# Substitutions in a minibinder against a MaoC-like domain-containing protein

A phenylalanine on one helix of the target, a MaoC-like domain-containing protein, was the landmark of this site: four aliphatic side chains of the starting 67-residue minibinder gathered around it. All structures here, and all verdicts on whether binding rose, fell or held, were computed rather than measured.

Target sequence: MSTPKTGDQLKPFTLKGVSRESMKAWAVFLHDPNPIHLDAEVVKAKGLGEKEINQGPTNVAYIINMLQENFPTAVIDTVDSRFLDNVYADDDIETYGTVTDVVENNGAVRVTCEIGLRVEGRGDVISGVAILDVPAK

Starting binder: MSLKGARLKIDFLVNDDGEHELKMTQRYLDDDGKEVEKVLIVIFLSREDAYEILRQLAGTGEIELFQ

A model of the two together, with the target as the first chain:
Amino acid sequence: MSTPKTGDQLKPFTLKGVSRESMKAWAVFLHDPNPIHLDAEVVKAKGLGEKEINQGPTNVAYIINMLQENFPTAVIDTVDSRFLDNVYADDDIETYGTVTDVVENNGAVRVTCEIGLRVEGRGDVISGVAILDVPAK
Amino acid sequence: MSLKGARLKIDFLVNDDGEHELKMTQRYLDDDGKEVEKVLIVIFLSREDAYEILRQLAGTGEIELFQ
Repeated sequence: MSTPKTGDQLKPFTLKGVSRESMKAWAVFLHDPNPIHLDAEVVKAKGLGEKEINQGPTNVAYIINMLQENFPTAVIDTVDSRFLDNVYADDDIETYGTVTDVVENNGAVRVTCEIGLRVEGRGDVISGVAILDVPAK
Repeated sequence: MSLKGARLKIDFLVNDDGEHELKMTQRYLDDDGKEVEKVLIVIFLSREDAYEILRQLAGTGEIELFQ
């Protein structure tokens, strides 16, 4: 594997149509009954949009999928993200990432990436930082 | 946008007993502007299993279009 370097752009993870089924699964997994993830009428009544709102952890999981695809041998340490806007049911999403720091130690490499998530037609919805360790080969 | 500015951190940890953890922590500002931290979940499983669970929950299950 080539050594990551500052400025490298990651291959995106894309998903056409955020699934209401995944929102139901996440509600169970997180024990989070908040109806904004399950009921579009609640979202409308609160003035938050027209469709169910995706859970934050699911949005970050798309970013983790990107990291795993770009760094299949890496151990992800932390993904730390800030929510800029909501992701809604049926949105088309695309992750992005850029390597911003690389520190080599005994052949292993600690990689820092700026990462985020975009929604087609609306732009950036998440920005953040990921830290991962690529083991020595 | 009630969640704007909230922060989510996902950590893949090894605890004091040598067990692998997936931990999700949300930080947000309450009505008084004070930063609040809420642990959403802690699960004990291997990193490989944690990645697989996140992939399955995030995806549609039909992402691999070459298959």

That landmark was target Phe29. Elsewhere, the binder's first strand paired with the target strand running from Asp77 to Phe83, and its helix lay against target Trp26, Ala61 and Ile64. Each variant was compared with the parent sequence, meaning the best design up to that point.

## L8T and A58I

The predicted affinity class for L8T with A58I was compromised, and no reliable complex emerged. Binder Leu8 had rested against target Gly56, Pro57, Val60 and Phe83, and binder Ala58 against target Ala61 and Tyr62. Threonine may have underfilled the first site, or isoleucine crowded the second.

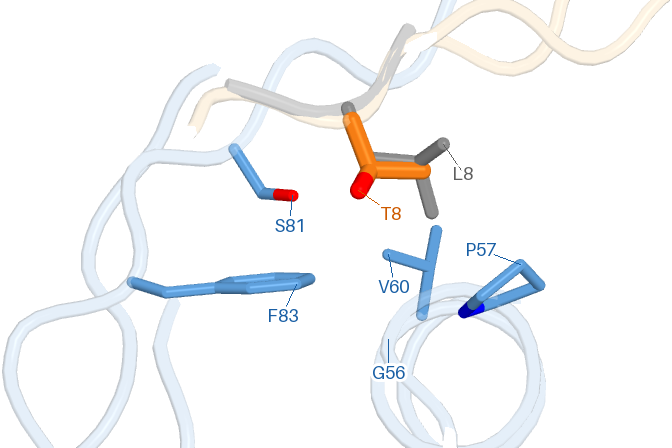
L8T beside target Gly56, Pro57, Val60, Ser81 and Phe83, with the old side chain gray, the new one orange and target residues blue. In every panel, a dashed line is a polar contact in that particular model; the text follows the consensus of the predictions, so the two can differ.

## L57F

The L57F variant's modelled grip was looser than before. In the binder helix, Leu57 had nestled among target Ala25, Trp26 and Phe29. The variant could not be placed confidently, but a rigid ring plausibly fitted that space less well than a branched chain.

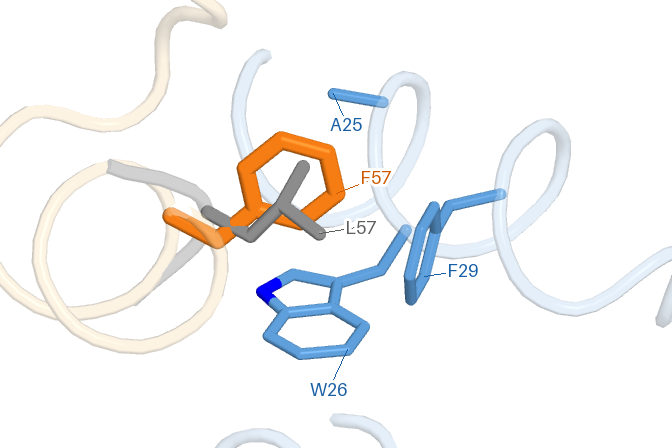
L57F with target Ala25, Trp26 and Phe29.

## D11E and A58S

The bottom line on D11E with A58S was improved predicted binding, and both were kept. Binder Ser58 stayed against target Tyr62 and added a hydrogen bond to target Asn65, which alanine's methyl group could not offer. Binder Glu11 only grazed target Asp77 and Thr78, giving up aspartate's hydrogen bond to the latter. Serine looked the likelier contributor, although neither substitution was tested alone.

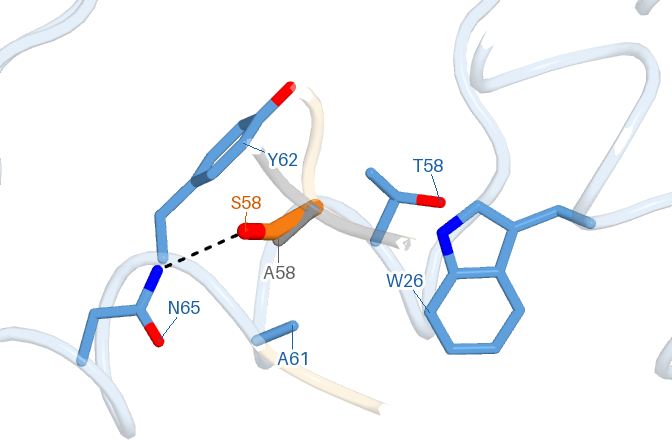
A58S among target Trp26, Thr58, Ala61, Tyr62 and Asn65.

## R47P and R55Y

Once R47P and R55Y were made, the computed interaction was strengthened, and both entered the parent sequence. Binder Pro47 lost arginine's contact with target Val75. Binder Tyr55 brushed target Asn65, where arginine had brushed both Asn65 and Gln68. These contacts did not explain the gain, though proline may have steadied the start of the helix.

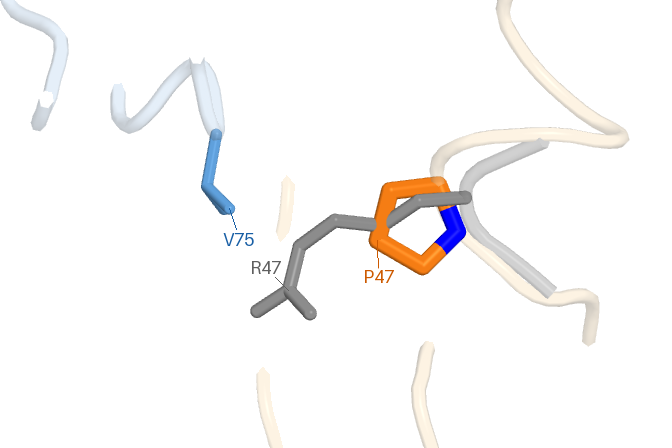
R47P near target Val75.

## K4H, A6G and F12I

Predicted affinity for K4H, A6G and F12I together was severely compromised, with no dependable binding mode. Binder Lys4 had touched target Leu84, while binder Ala6 and Phe12 had made backbone hydrogen bonds to target Phe83 and Asp77, respectively. The Phe12 ring had also covered target Ile64 and Ile76. A flexible glycine and a smaller hydrophobe could have loosened both ends of the strand.

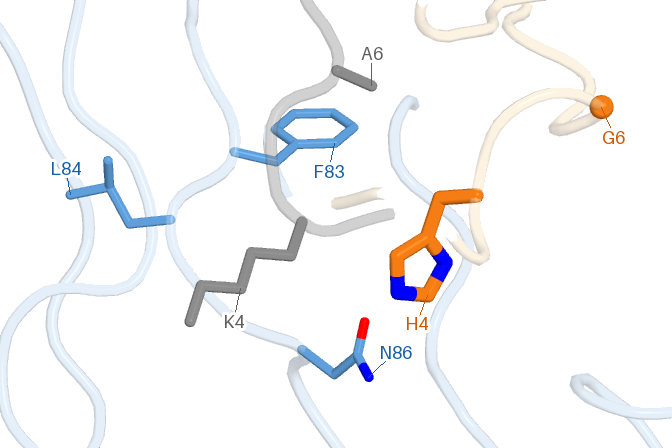
A6G and K4H, with the variant laid onto the earlier design's pose, near target Phe83, Leu84 and Asn86.

## A6M

The A6M variant's expected grip was no tighter or looser, so alanine stayed. Binder Met6 retained the backbone hydrogen bond to target Phe83 and added packing against it. Main-chain pairing, which either residue could supply, seemed to be this position's main job.

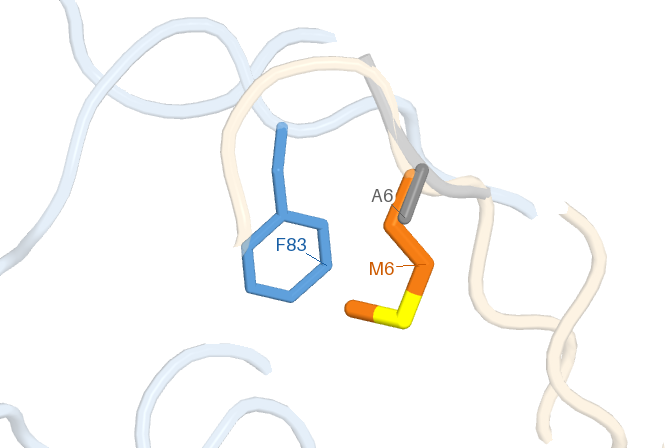
A6M next to target Phe83.

## M1Q and E11Q

The bottom line on M1Q with E11Q was essentially unaffected binding in the model, and neither was adopted. Binder Gln1, like methionine, only skimmed the target around Asn34. Binder Gln11 remained in marginal contact with target Asp77 and Thr78, suggesting that a negative charge at this binder position was dispensable.

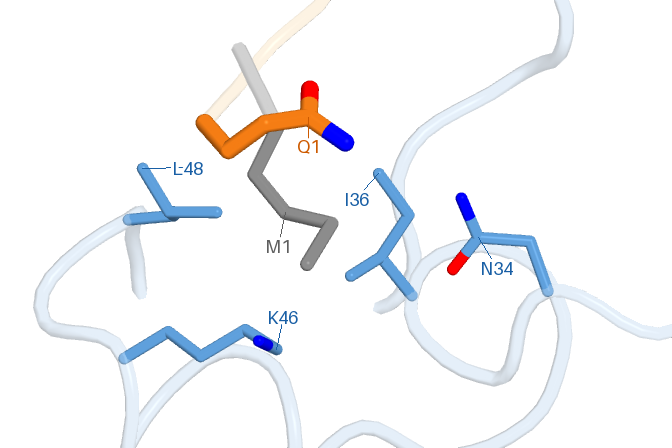
M1Q near target Asn34, Ile36, Lys46 and Leu48.

## I53F

Once I53F was made, the predicted interaction was strengthened, and the substitution was carried forward. Binder Phe53 met target Phe29 as isoleucine had, probably offering that ring a broader, aromatic surface. The neighbours shifted too: binder Met24 left target Trp26 for Phe29 and Leu30, and binder Leu40 moved from target Pro57 to Leu30.

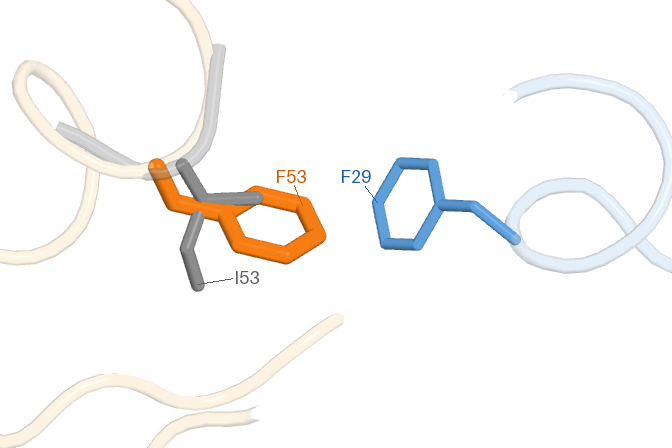
I53F with target Phe29.

## D49Q

Computed affinity for D49Q was compromised. Neither residue at binder position 49 made lasting contact with the target, so the effect was presumably indirect. Binder Met24 slipped from target Phe29 and Leu30 back to Trp26, and binder Leu40 lost target Leu30, partly undoing the previous rearrangement.

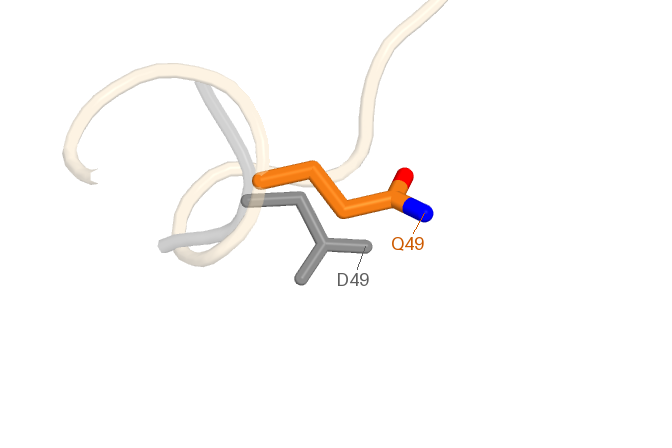
D49Q, with no target residue close enough to be drawn.

## L8H and L54R

With L8H and L54R, the modelled grip was far looser, and no trustworthy complex was found. Binder Leu8 had sat against target Pro57, Val60 and Phe83, and binder Leu54 against target Trp26 and Ile64. Burying a polar ring and a charge on these greasy surfaces probably cost too much, though their shares could not be separated.

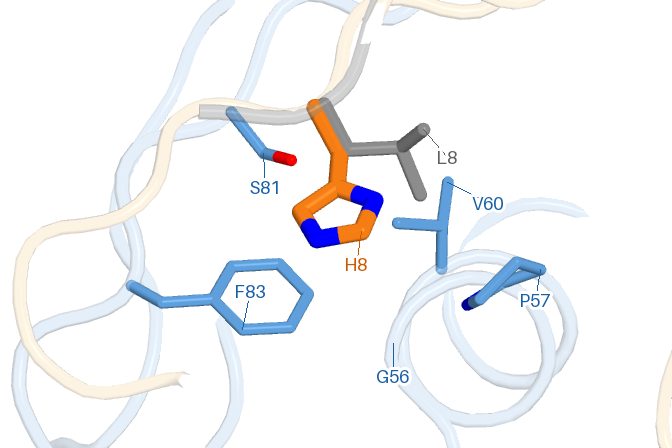
L8H among target Gly56, Pro57, Val60, Ser81 and Phe83.

## M1Q, G59V and I63Y

The bottom line on M1Q, G59V and I63Y was better predicted binding, and all three joined the parent sequence. Binder Val59 reached target Phe13, where glycine had made no stable contact. Binder Gln1 lightly touched target Lys46 and Leu48, and binder Tyr63 lost isoleucine's faint contact with target Ala25. The added hydrophobic contact was the most plausible cause, but it was not isolated.

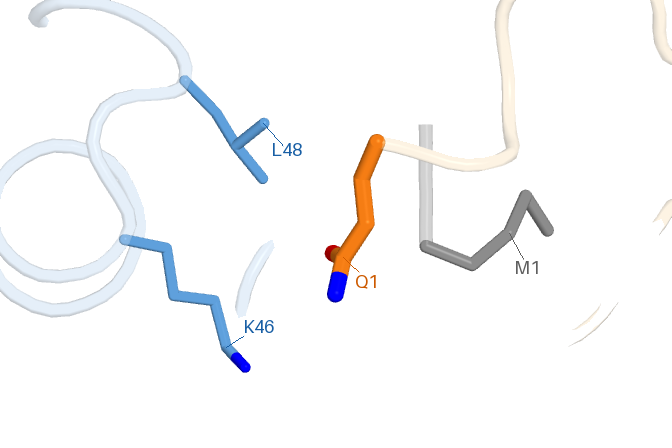
M1Q, with the old binder laid onto the new pose, near target Lys46 and Leu48.

## D17K and I43R

Once D17K and I43R were made, the computed interaction was preserved, and the parent sequence stood. Binder positions 17, in a loop, and 43, in the third strand, had no persistent target contact in either design, which probably explained their tolerance of positive charge.

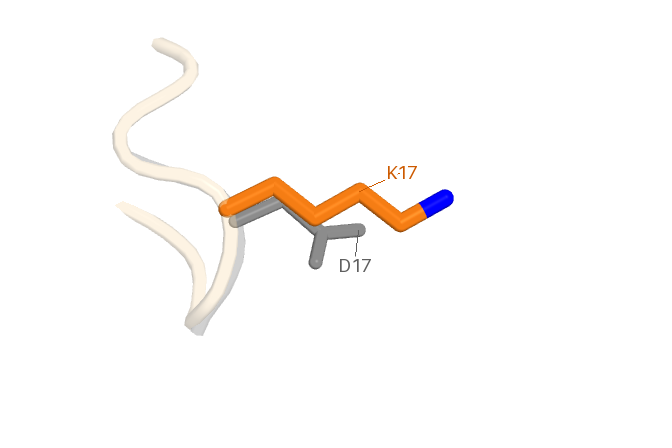
D17K, with no target residue near enough to show.

## E11R

Predicted affinity for E11R was badly compromised. Binder Arg11 lay against target Thr78, which glutamate had only grazed, and binder Arg27 gained a salt bridge to target Asp80. However, binder Met24 and Val42 lost target Phe29, and binder Leu40 lost target Leu30. The local contacts did not account for so large a drop, though the disturbed hydrophobic cluster may have contributed.

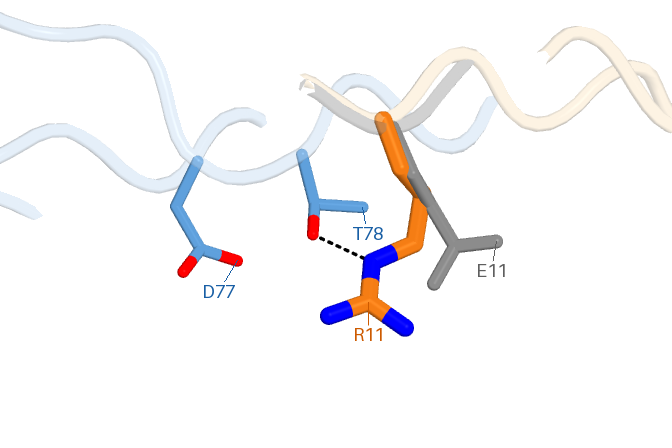
E11R beside target Asp77 and Thr78.

## A6Y and R7S

With A6Y and R7S, the expected grip was about the same, and neither was kept. Binder Tyr6 held its backbone pairing and added contacts with target Gly56 and Phe83. Binder Ser7 gave up arginine's salt bridge to target Asp80, but also removed a positive charge near target Arg82, so the effects may have cancelled.

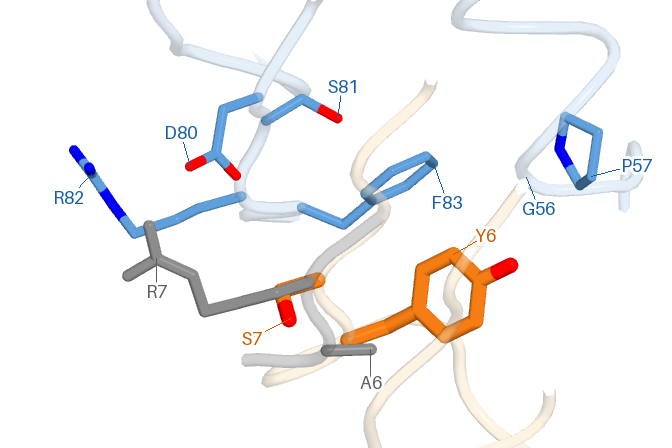
A6Y and R7S with target Gly56, Pro57, Asp80, Ser81, Arg82 and Phe83.

## R7E and K9N

The bottom line on R7E with K9N was little change in predicted binding, leaving the parent sequence in place. Binder Glu7 lost the bridge to target Asp80 and only skimmed target Ser81 and Arg82. Binder Asn9 lost lysine's packing against target Thr78 and Asp80. These side chains apparently added little overall to the strand pairing.

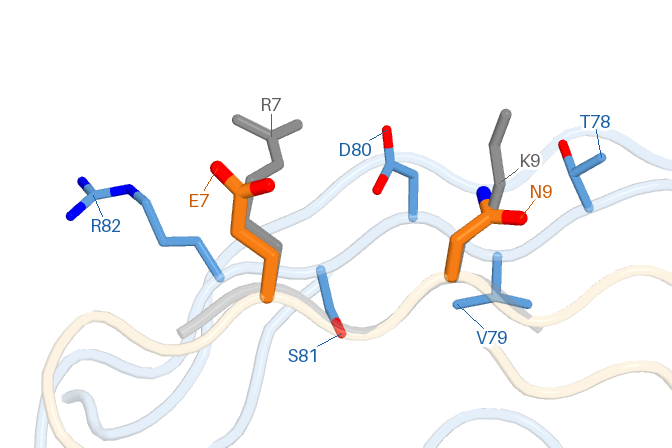
K9N and R7E along target Thr78 to Arg82.

## A6W and S58L

Once A6W and S58L were made, the modelled interaction was severely undermined. Binder Trp6 paired with and leaned on target Phe83, much as the tolerated methionine and tyrosine had. Binder Leu58 touched target Ala61 and Tyr62 but lost the hydrogen bonds to target Ser22 and Asn65. Binder Leu57 also lost its hydrogen bond to target Trp26, and binder Val59 left target Phe13. Leucine probably displaced this end of the helix, although tryptophan could not be cleared.

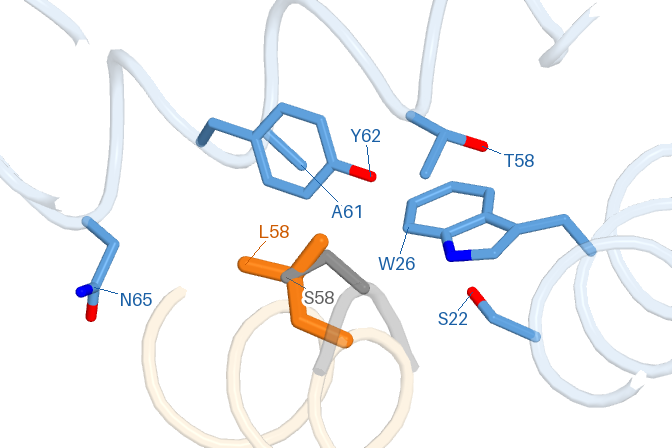
S58L among target Ser22, Trp26, Thr58, Ala61, Tyr62 and Asn65.

## M24F

The computed affinity class for M24F was compromised. On the binder's second strand, Phe24 touched target Phe29 and Pro57 just as methionine had, so the contacts offered no explanation. A flexible chain may simply have fitted between those rings better.

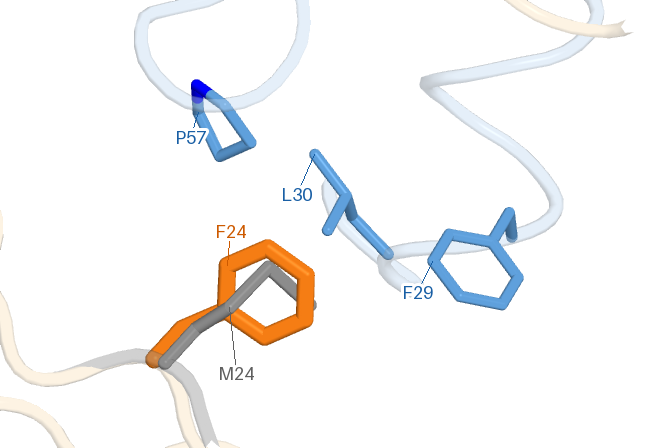
M24F with target Phe29, Leu30 and Pro57.

## F53M and V59K

With F53M and V59K, the predicted grip was looser. Binder Met53 still met target Phe29, but binder Met24 and Val42 lost it. Binder Lys59 left target Phe13 and only brushed target Leu15. Either substitution could have weakened the hydrophobic packing.

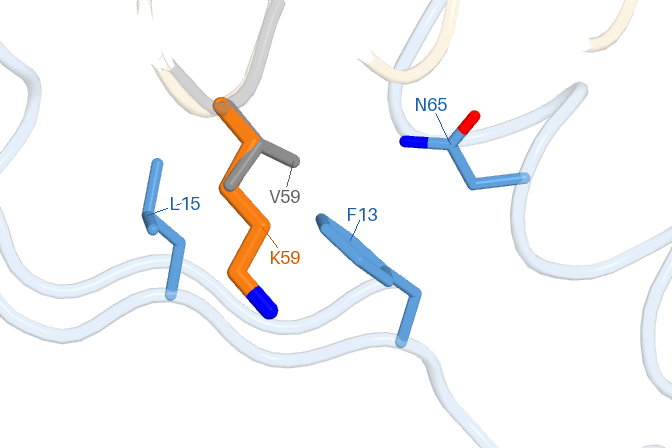
V59K near target Phe13, Leu15 and Asn65.

## The resulting design

The best design carried M1Q, D11E, R47P, I53F, R55Y, A58S, G59V and I63Y. It was predicted to bind far better than the start, with a confidently modelled interface.

Final binder: QSLKGARLKIEFLVNDDGEHELKMTQRYLDDDGKEVEKVLIVIFLSPEDAYEFLYQLSVTGEYELFQ

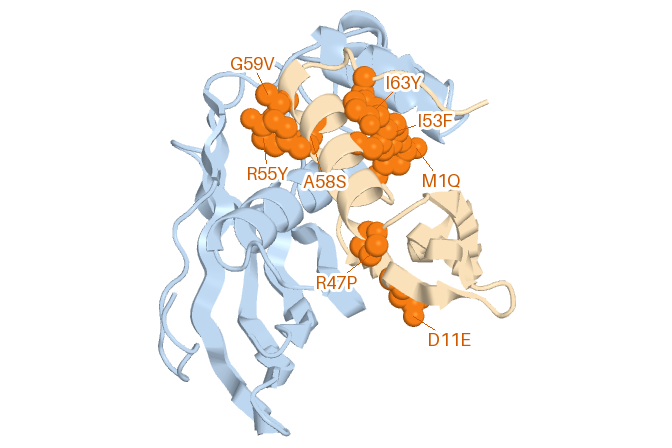
The whole final complex, with the target pale blue, the binder pale orange and side chains that differ from the start as orange spheres.

## What this target wants

The predictions favored a binder strand paired through its backbone with target Asp77 to Phe83, presenting hydrophobic binder residues Leu8, Ile10 and Phe12 to the surface around target Val60 and Ile64. Binder positions 6, 7 and 9 accepted quite different side chains without benefit.

Around target Trp26 and Phe29, they favored leucines at binder positions 54 and 57, an aromatic ring at 53 and a flexible methionine at 24. At the end of the binder helix, the better designs had a small hydrogen-bonding residue at 58, facing target Asn65, and a hydrophobic one at 59, facing target Phe13, though both arrived with other substitutions.

The substitutions to avoid, by these predictions, were phenylalanine at binder position 24 or 57, arginine at 11 and glutamine at 49, even though that last position lay off the interface. Combined variants also argued against polar or charged residues at 8, 54 and 59, and against bulk at 58.